The target is a conserved domain protein from Bacteroidales.

Target sequence: MNRKEELIMCFPLNLKEDVQVVIDNLKIKDKDIHERSYSVKINDILLTIPERIYFSEPVSGNLTTIQKHILDCIFTRHDNGFIRQKHLHNLLFCTEYWVIPFSFRLLGEYVKDILIDIKIHLENNIENYLDFISENNVFYNRTRSQMISYWDCYYREECPNLKSYIGFHIFSDLETAYNKRINSPNGQLFT

Starting minibinder sequence: PPLPDKSFVISFFRRYAERPEEQDEENALLVLRDFRDLFSPEEIARMESLARAGDYASVYALAQ

Co-folded model of the target and the binder:
């Protein structure tokens, strides 16, 4: 399988044909997909997503709504932060669970300006984010640590109180919502 | 971007030990809480106690 076909593994199997249509519209060389990737679980299936891509956006295409969202997910991995932000913005009101691996990853590696869009997406998708956290607890914890490291490196002087940083607020809201779910009377197992 | 580990925590508290004007107890306690899985519960409890006492040279020493 050439590296282009590895992008099929970024999405649930039922999207394979839609992903194929999207990648057929892209001019991808093997060097345009970073060697490193991250793995997440979506409904107990392991997805493998490249840390970065370097190929250009398509000029035009006749894509369905789902295919456009698949394209947007792929380009959230782009090396250019402006391209990442543009494609995330197109996903703001997309409620598909398979978007979360892409939106969530940007919390740990992205500049502050995109975090407003992620907060909106999270508010429209809170149950999907909690489901993702329950399947991917280690990935969640590592991403939170990355957010704090980014704050310390780039935003500490502008925002000296970590608790006031928008990235920290997003994770605090997620933690509160997650803890409320697992401590809910409806969430308890009977014996 | 590289994944943070103990080296981030060590660097963070080295700065506190070396630059008292940058010390912030609330930030220190939040960092210790969020990175607690890198240490034993006993190490974290000790570092939190020292942070509350303002002894960041000792927090730095324990983080290593």

All structures and binding outcomes described here are computed, not measured.

## Design 1: R15W and F35K

Together, the binder substitutions R15W and F35K greatly weaken predicted binding. In the starting binder, R15 forms a salt bridge with target D152 and lies against target R156 despite their like charges, while F35 rests on target S145 and I148.

The variant cannot be placed reliably on the target. Losing a charge pair and putting a charge beside a nonpolar side chain could both be costly, but their effects are not separated. The starting binder remains the incumbent, the best design so far and the basis for the next.

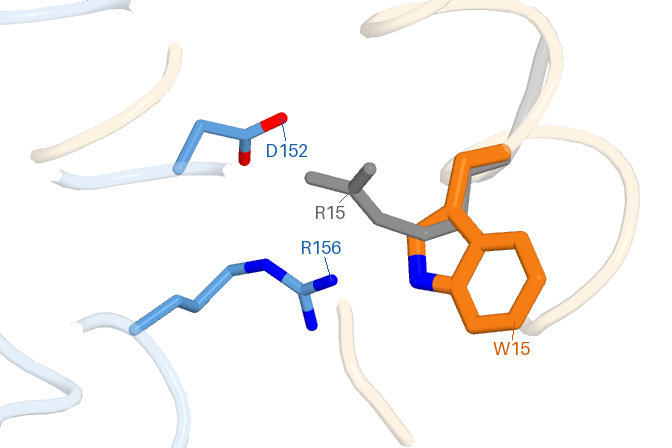
R15W overlaid on the incumbent's pose, with the old side chain in gray, the new one in orange, and target D152 and R156 in blue. Here and below, any dashes link polar atoms that lie close in one sampled model; the text counts only contacts that most of the models share.

## Design 2: N27I

Once N27I is made, the binder is expected to grip the target far more loosely than the incumbent does. N27, in binder helix 2, sits against target W151 and hydrogen-bonds to the backbone of target P160 and L162.

Isoleucine touches target L162 and K163 instead, and its side chain cannot form hydrogen bonds, which probably explains much of the loss. Binder E26 gains packing against target K163, but binder F12 and L30 lose their hold on target D152 and L162, respectively. N27 stays.

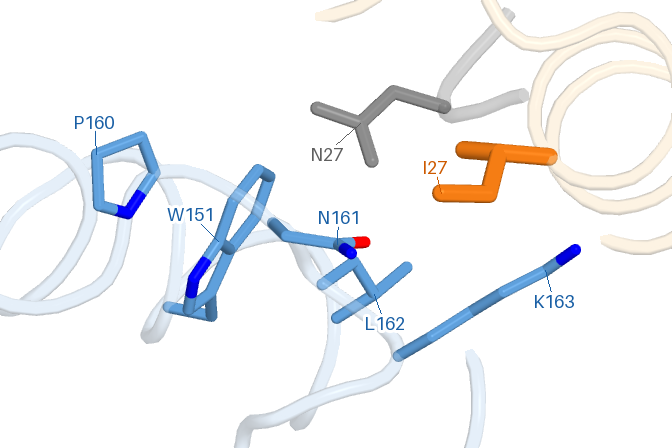
N27I beside target W151, P160, N161, L162 and K163.

## Design 3: N27L

In the N27L variant, the modelled interaction is severely weakened. No dependable bound arrangement emerges, so the new contacts are unknown. Leucine is close to asparagine in size but, like isoleucine, lacks its amide. The two results suggest that this position needs to hydrogen-bond to the target backbone, and that filling the space is insufficient. The incumbent stands.

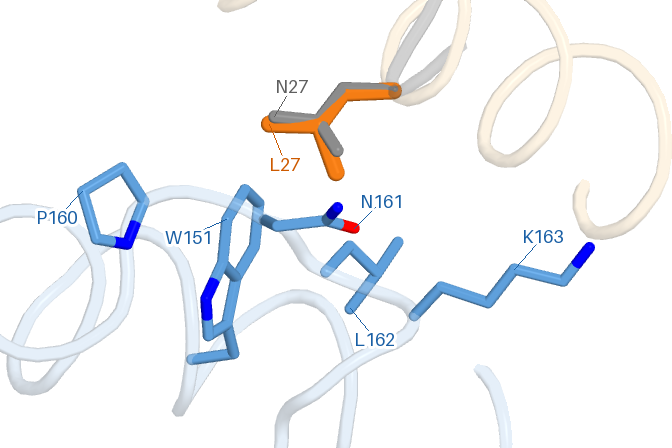
N27L superimposed on the incumbent's pose, near target W151, P160 and L162.

## Design 4: F12N

The binder bearing F12N is predicted to engage the target much less tightly than the incumbent does. F12, in binder helix 1, lays its ring against target D152. A polar amide might seem a better neighbor for aspartate, yet the variant has no convincing docked position. The ring's broad surface may matter more than matching polarity, and F12 is retained.

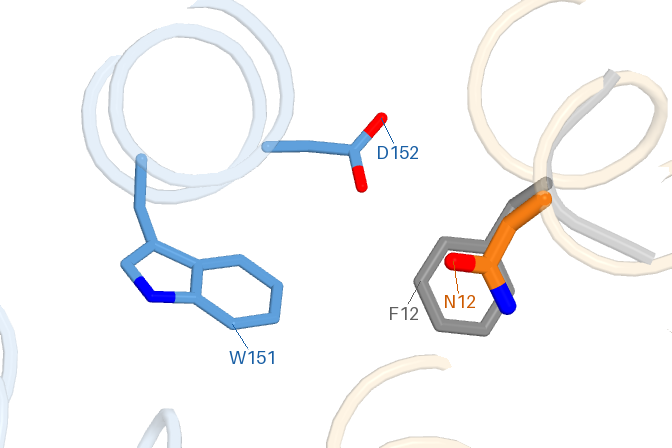
F12N overlaid on the incumbent's pose, with target W151 and D152.

## Design 5: D5S

D5S sharply weakens computed binding. D5 lies in the loop before binder helix 1 and only grazes target R142, and the serine variant cannot be positioned with confidence. So marginal a contact does not explain so large a loss. The binder keeps D5.

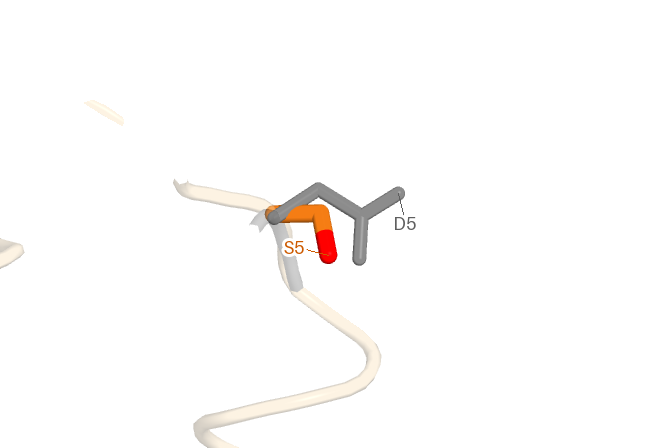
D5S placed on the incumbent's pose, with no target residue near enough to draw.

## Design 6: E26M and D34Q

With E26M and D34Q made, the binder is expected to hold the target far more loosely than the incumbent does. Both positions lie in binder helix 2, where E26 forms a salt bridge with target K163. Binder D34 pairs with target R144 and also touches target I148.

The variant yields no trustworthy complex. Neutralizing acids that face positive target residues is a plausible cause, though neither substitution can be blamed individually. Both are discarded.

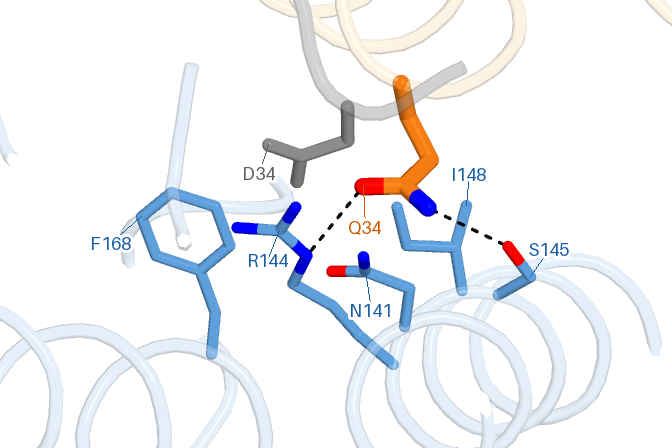
D34Q with target N141, R144, S145, I148 and F168.

## Design 7: L3A and D34E

In the variant with L3A and D34E, the predicted interaction is greatly strengthened. In the binder's opening loop, L3 only brushes target R142 and Q146, and A3 brushes Q146 alone.

Binder E34 preserves the salt bridge to target R144 and the contact with target I148. It also reaches target S145, packing against it and hydrogen-bonding to its side chain and backbone, while binder F35 loses contact with target I148. Glutamate's extra methylene seems to supply useful reach at the same charge, but this design alone cannot divide the credit. Both substitutions enter the new incumbent.

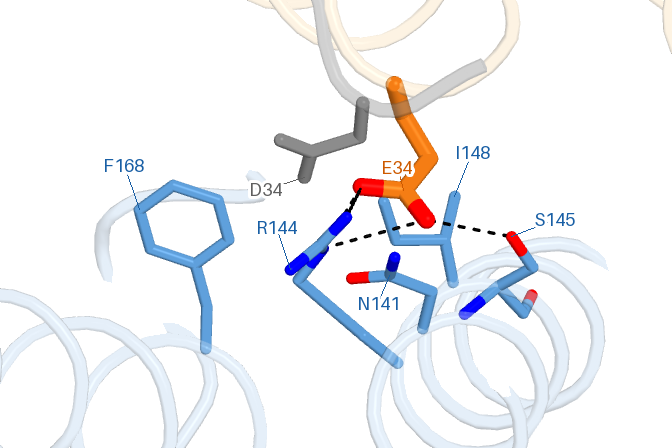
D34E among target N141, R144, S145, I148 and F168.

## Design 8: D24N

The binder bearing D24N is modelled as engaging the target more tightly than the incumbent does. D24, in the loop before binder helix 2, has no lasting target contact, whereas N24 hydrogen-bonds to target N161. An amide can donate as well as accept hydrogen bonds, which may suit this partner better than a carboxylate does. D24N is carried forward.

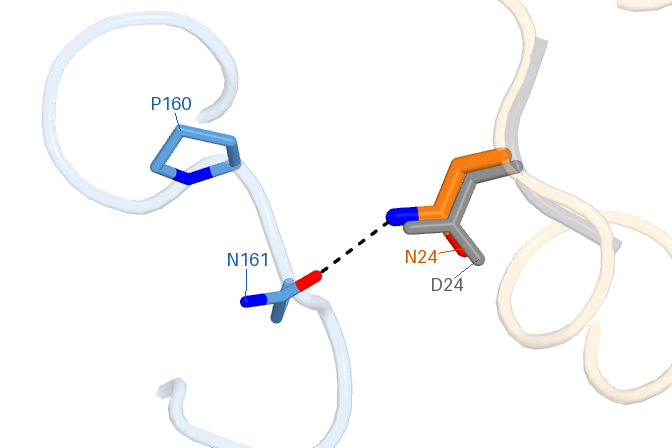
D24N next to target P160 and N161.

## Design 9: E34D

E34D weakens predicted binding. The shorter side chain still touches target I148, and a backbone hydrogen bond links the residue to target R144, but the salt bridge and the contacts with target S145 disappear. Binder F35 regains its contact with target I148.

Because this reversal changes only position 34, it shows that glutamate contributes in its own right, probably through its reach. The contribution of L3A remains unresolved. E34 stays.

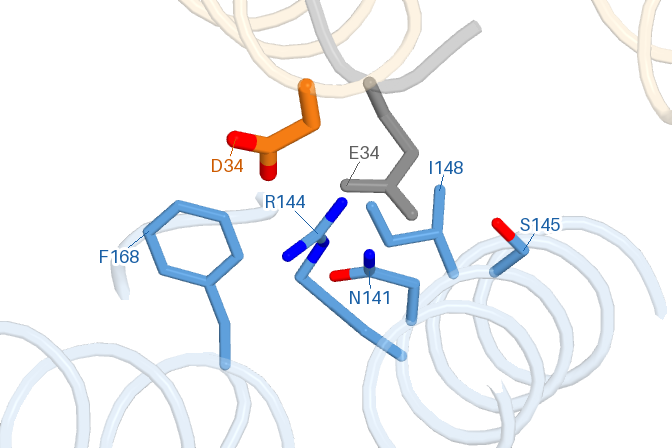
E34D with nearby target residues, including R144, S145 and I148.

## Design 10: N24D and L30Q

Once N24D and L30Q are made, the binder's computed grip is far looser than the incumbent's. N24D removes the hydrogen bond to target N161, although binder E26 picks one up with that residue. In binder helix 2, Q30 lies against target L162 and F168, just as L30 does.

The drop exceeds the earlier gain from D24N, suggesting an added cost from setting a polar amide against this hydrophobic patch. Neither substitution is kept.

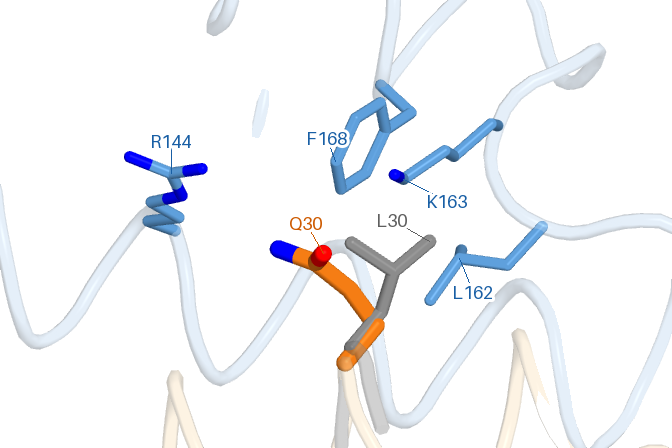
L30Q with target R144, L162, K163 and F168.

## Design 11: L62I

In the L62I variant, the predicted interaction is essentially preserved. Position 62 is in binder helix 4, and neither side chain makes a persistent target contact. A conservative exchange away from the interface plausibly changes little, and the incumbent keeps L62.

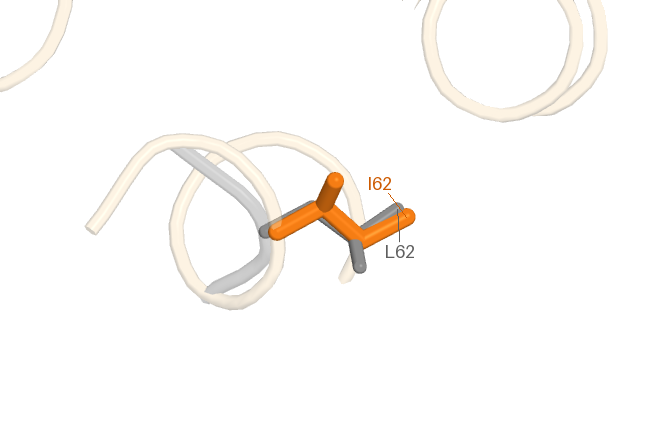
L62I, with no target residue close enough to appear.

## Design 12: F8L and F12L

The binder bearing F8L and F12L is expected to engage the target much less tightly than the incumbent does. In binder helix 1, F8 covers target I148, S149 and D152, and F12 also meets that aspartate.

No reliable binding geometry is found for the variant. Leucine is hydrophobic but smaller and not flat, so ring size or shape may matter, consistent with F12N. The effect of F8L alone is unknown, and both phenylalanines remain.

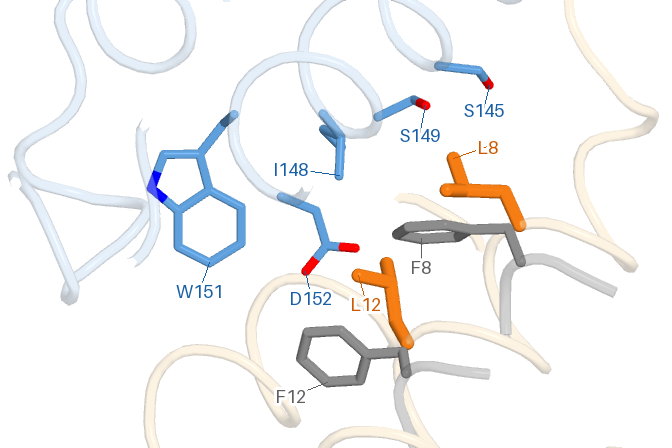
F8L and F12L facing target S145, I148, S149, W151 and D152.

## Design 13: R15Y and L30E

R15Y and L30E together greatly weaken modelled binding. Binder Y15 still rests on target R156 but cannot form a salt bridge with target D152. Binder E30 keeps touching target F168, leaves target L162 and pairs with target K163.

Meanwhile, binder E22 and E26 lose their salt bridges to target R156 and K163, respectively. The new charge pair thus seems to come at the expense of existing ones, though each substitution's share is uncertain. The incumbent is unchanged.

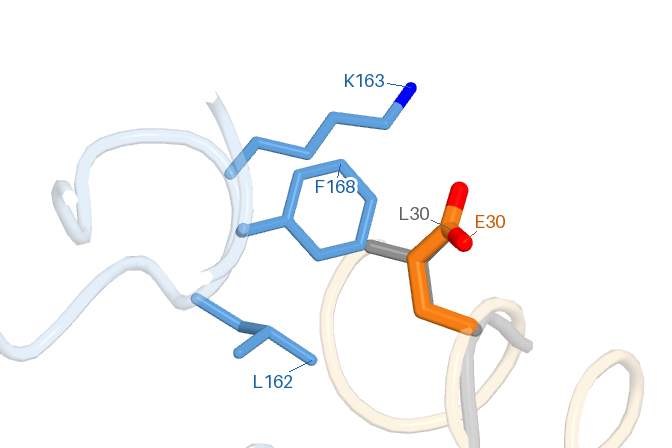
L30E beside target L162, K163 and F168.

## Design 14: K6R

Once K6R is made, the binder is predicted to grip the target about as tightly as the incumbent does. This helix 1 position keeps its positive charge and has no sustained target contact with either residue. Binder A3 slips off target R142 and binder P4 off target S149, apparently at little cost. K6R is not adopted.

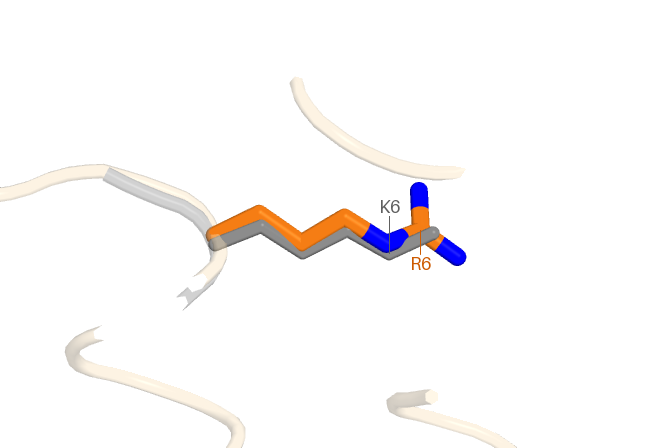
K6R, with no target residue within drawing distance.

## Design 15: P4I

In the P4I variant, the computed interaction is strengthened. P4, in the binder's opening loop, contacts target S145, Q146 and S149, whereas I4 contacts target R142, S145 and Q146. Binder A3 gives up its packing against target R142, and binder P2 settles against target S149, Y150 and C153.

Replacing proline's constrained ring with a branched hydrophobic side chain may let the whole loop fit the target helix more closely. P4I is kept.

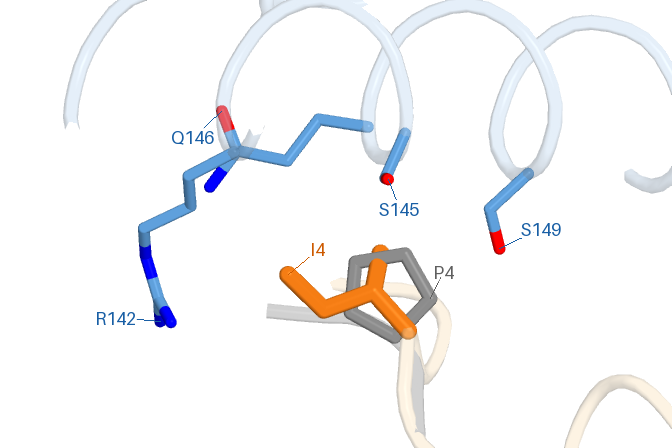
P4I alongside target R142, S145, Q146 and S149.

## What the target wants

The best design overall is design 15, which carries L3A, P4I, D24N and D34E and is predicted to bind far better than the starting binder.

Final sequence: PPAIDKSFVISFFRRYAERPEEQNEENALLVLREFRDLFSPEEIARMESLARAGDYASVYALAQ

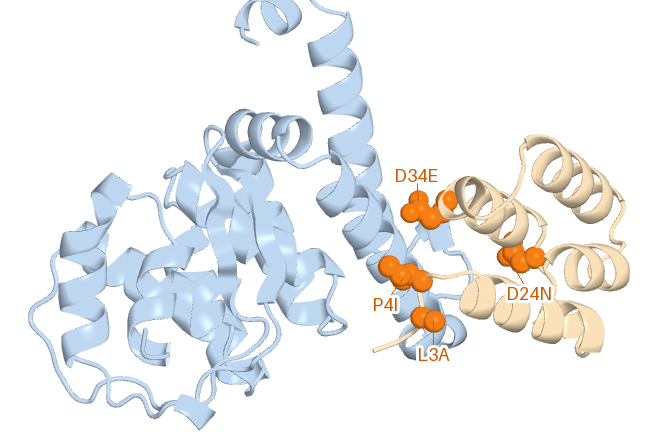
The final complex, with the target in pale blue, the binder in pale orange and the side chains that differ from the start as orange spheres.

Along the target helix spanning R142 to C153, the predictions favor hydrophobic and aromatic cover from binder P2, I4, F8, F12 and F35. At binder position 34 they prefer glutamate, long enough to reach target S145 while pairing with target R144. Around target P160 to L162 they favor the hydrogen-bonding amides of binder N24 and N27, with nonpolar L30 facing target L162 and F168. The favored designs also keep complementary charges, with binder R15, E22 and E26 opposite target D152, R156 and K163, respectively.

The predictions argue against aliphatic replacements for binder N27, asparagine at position 12, aspartate at 24 or 34, and, for unclear reasons, D5S. Paired substitutions suggest, less directly, avoiding leucines in place of the helix 1 rings, polar residues at binder position 30, lysine at 35, and the removal of charges that form salt bridges.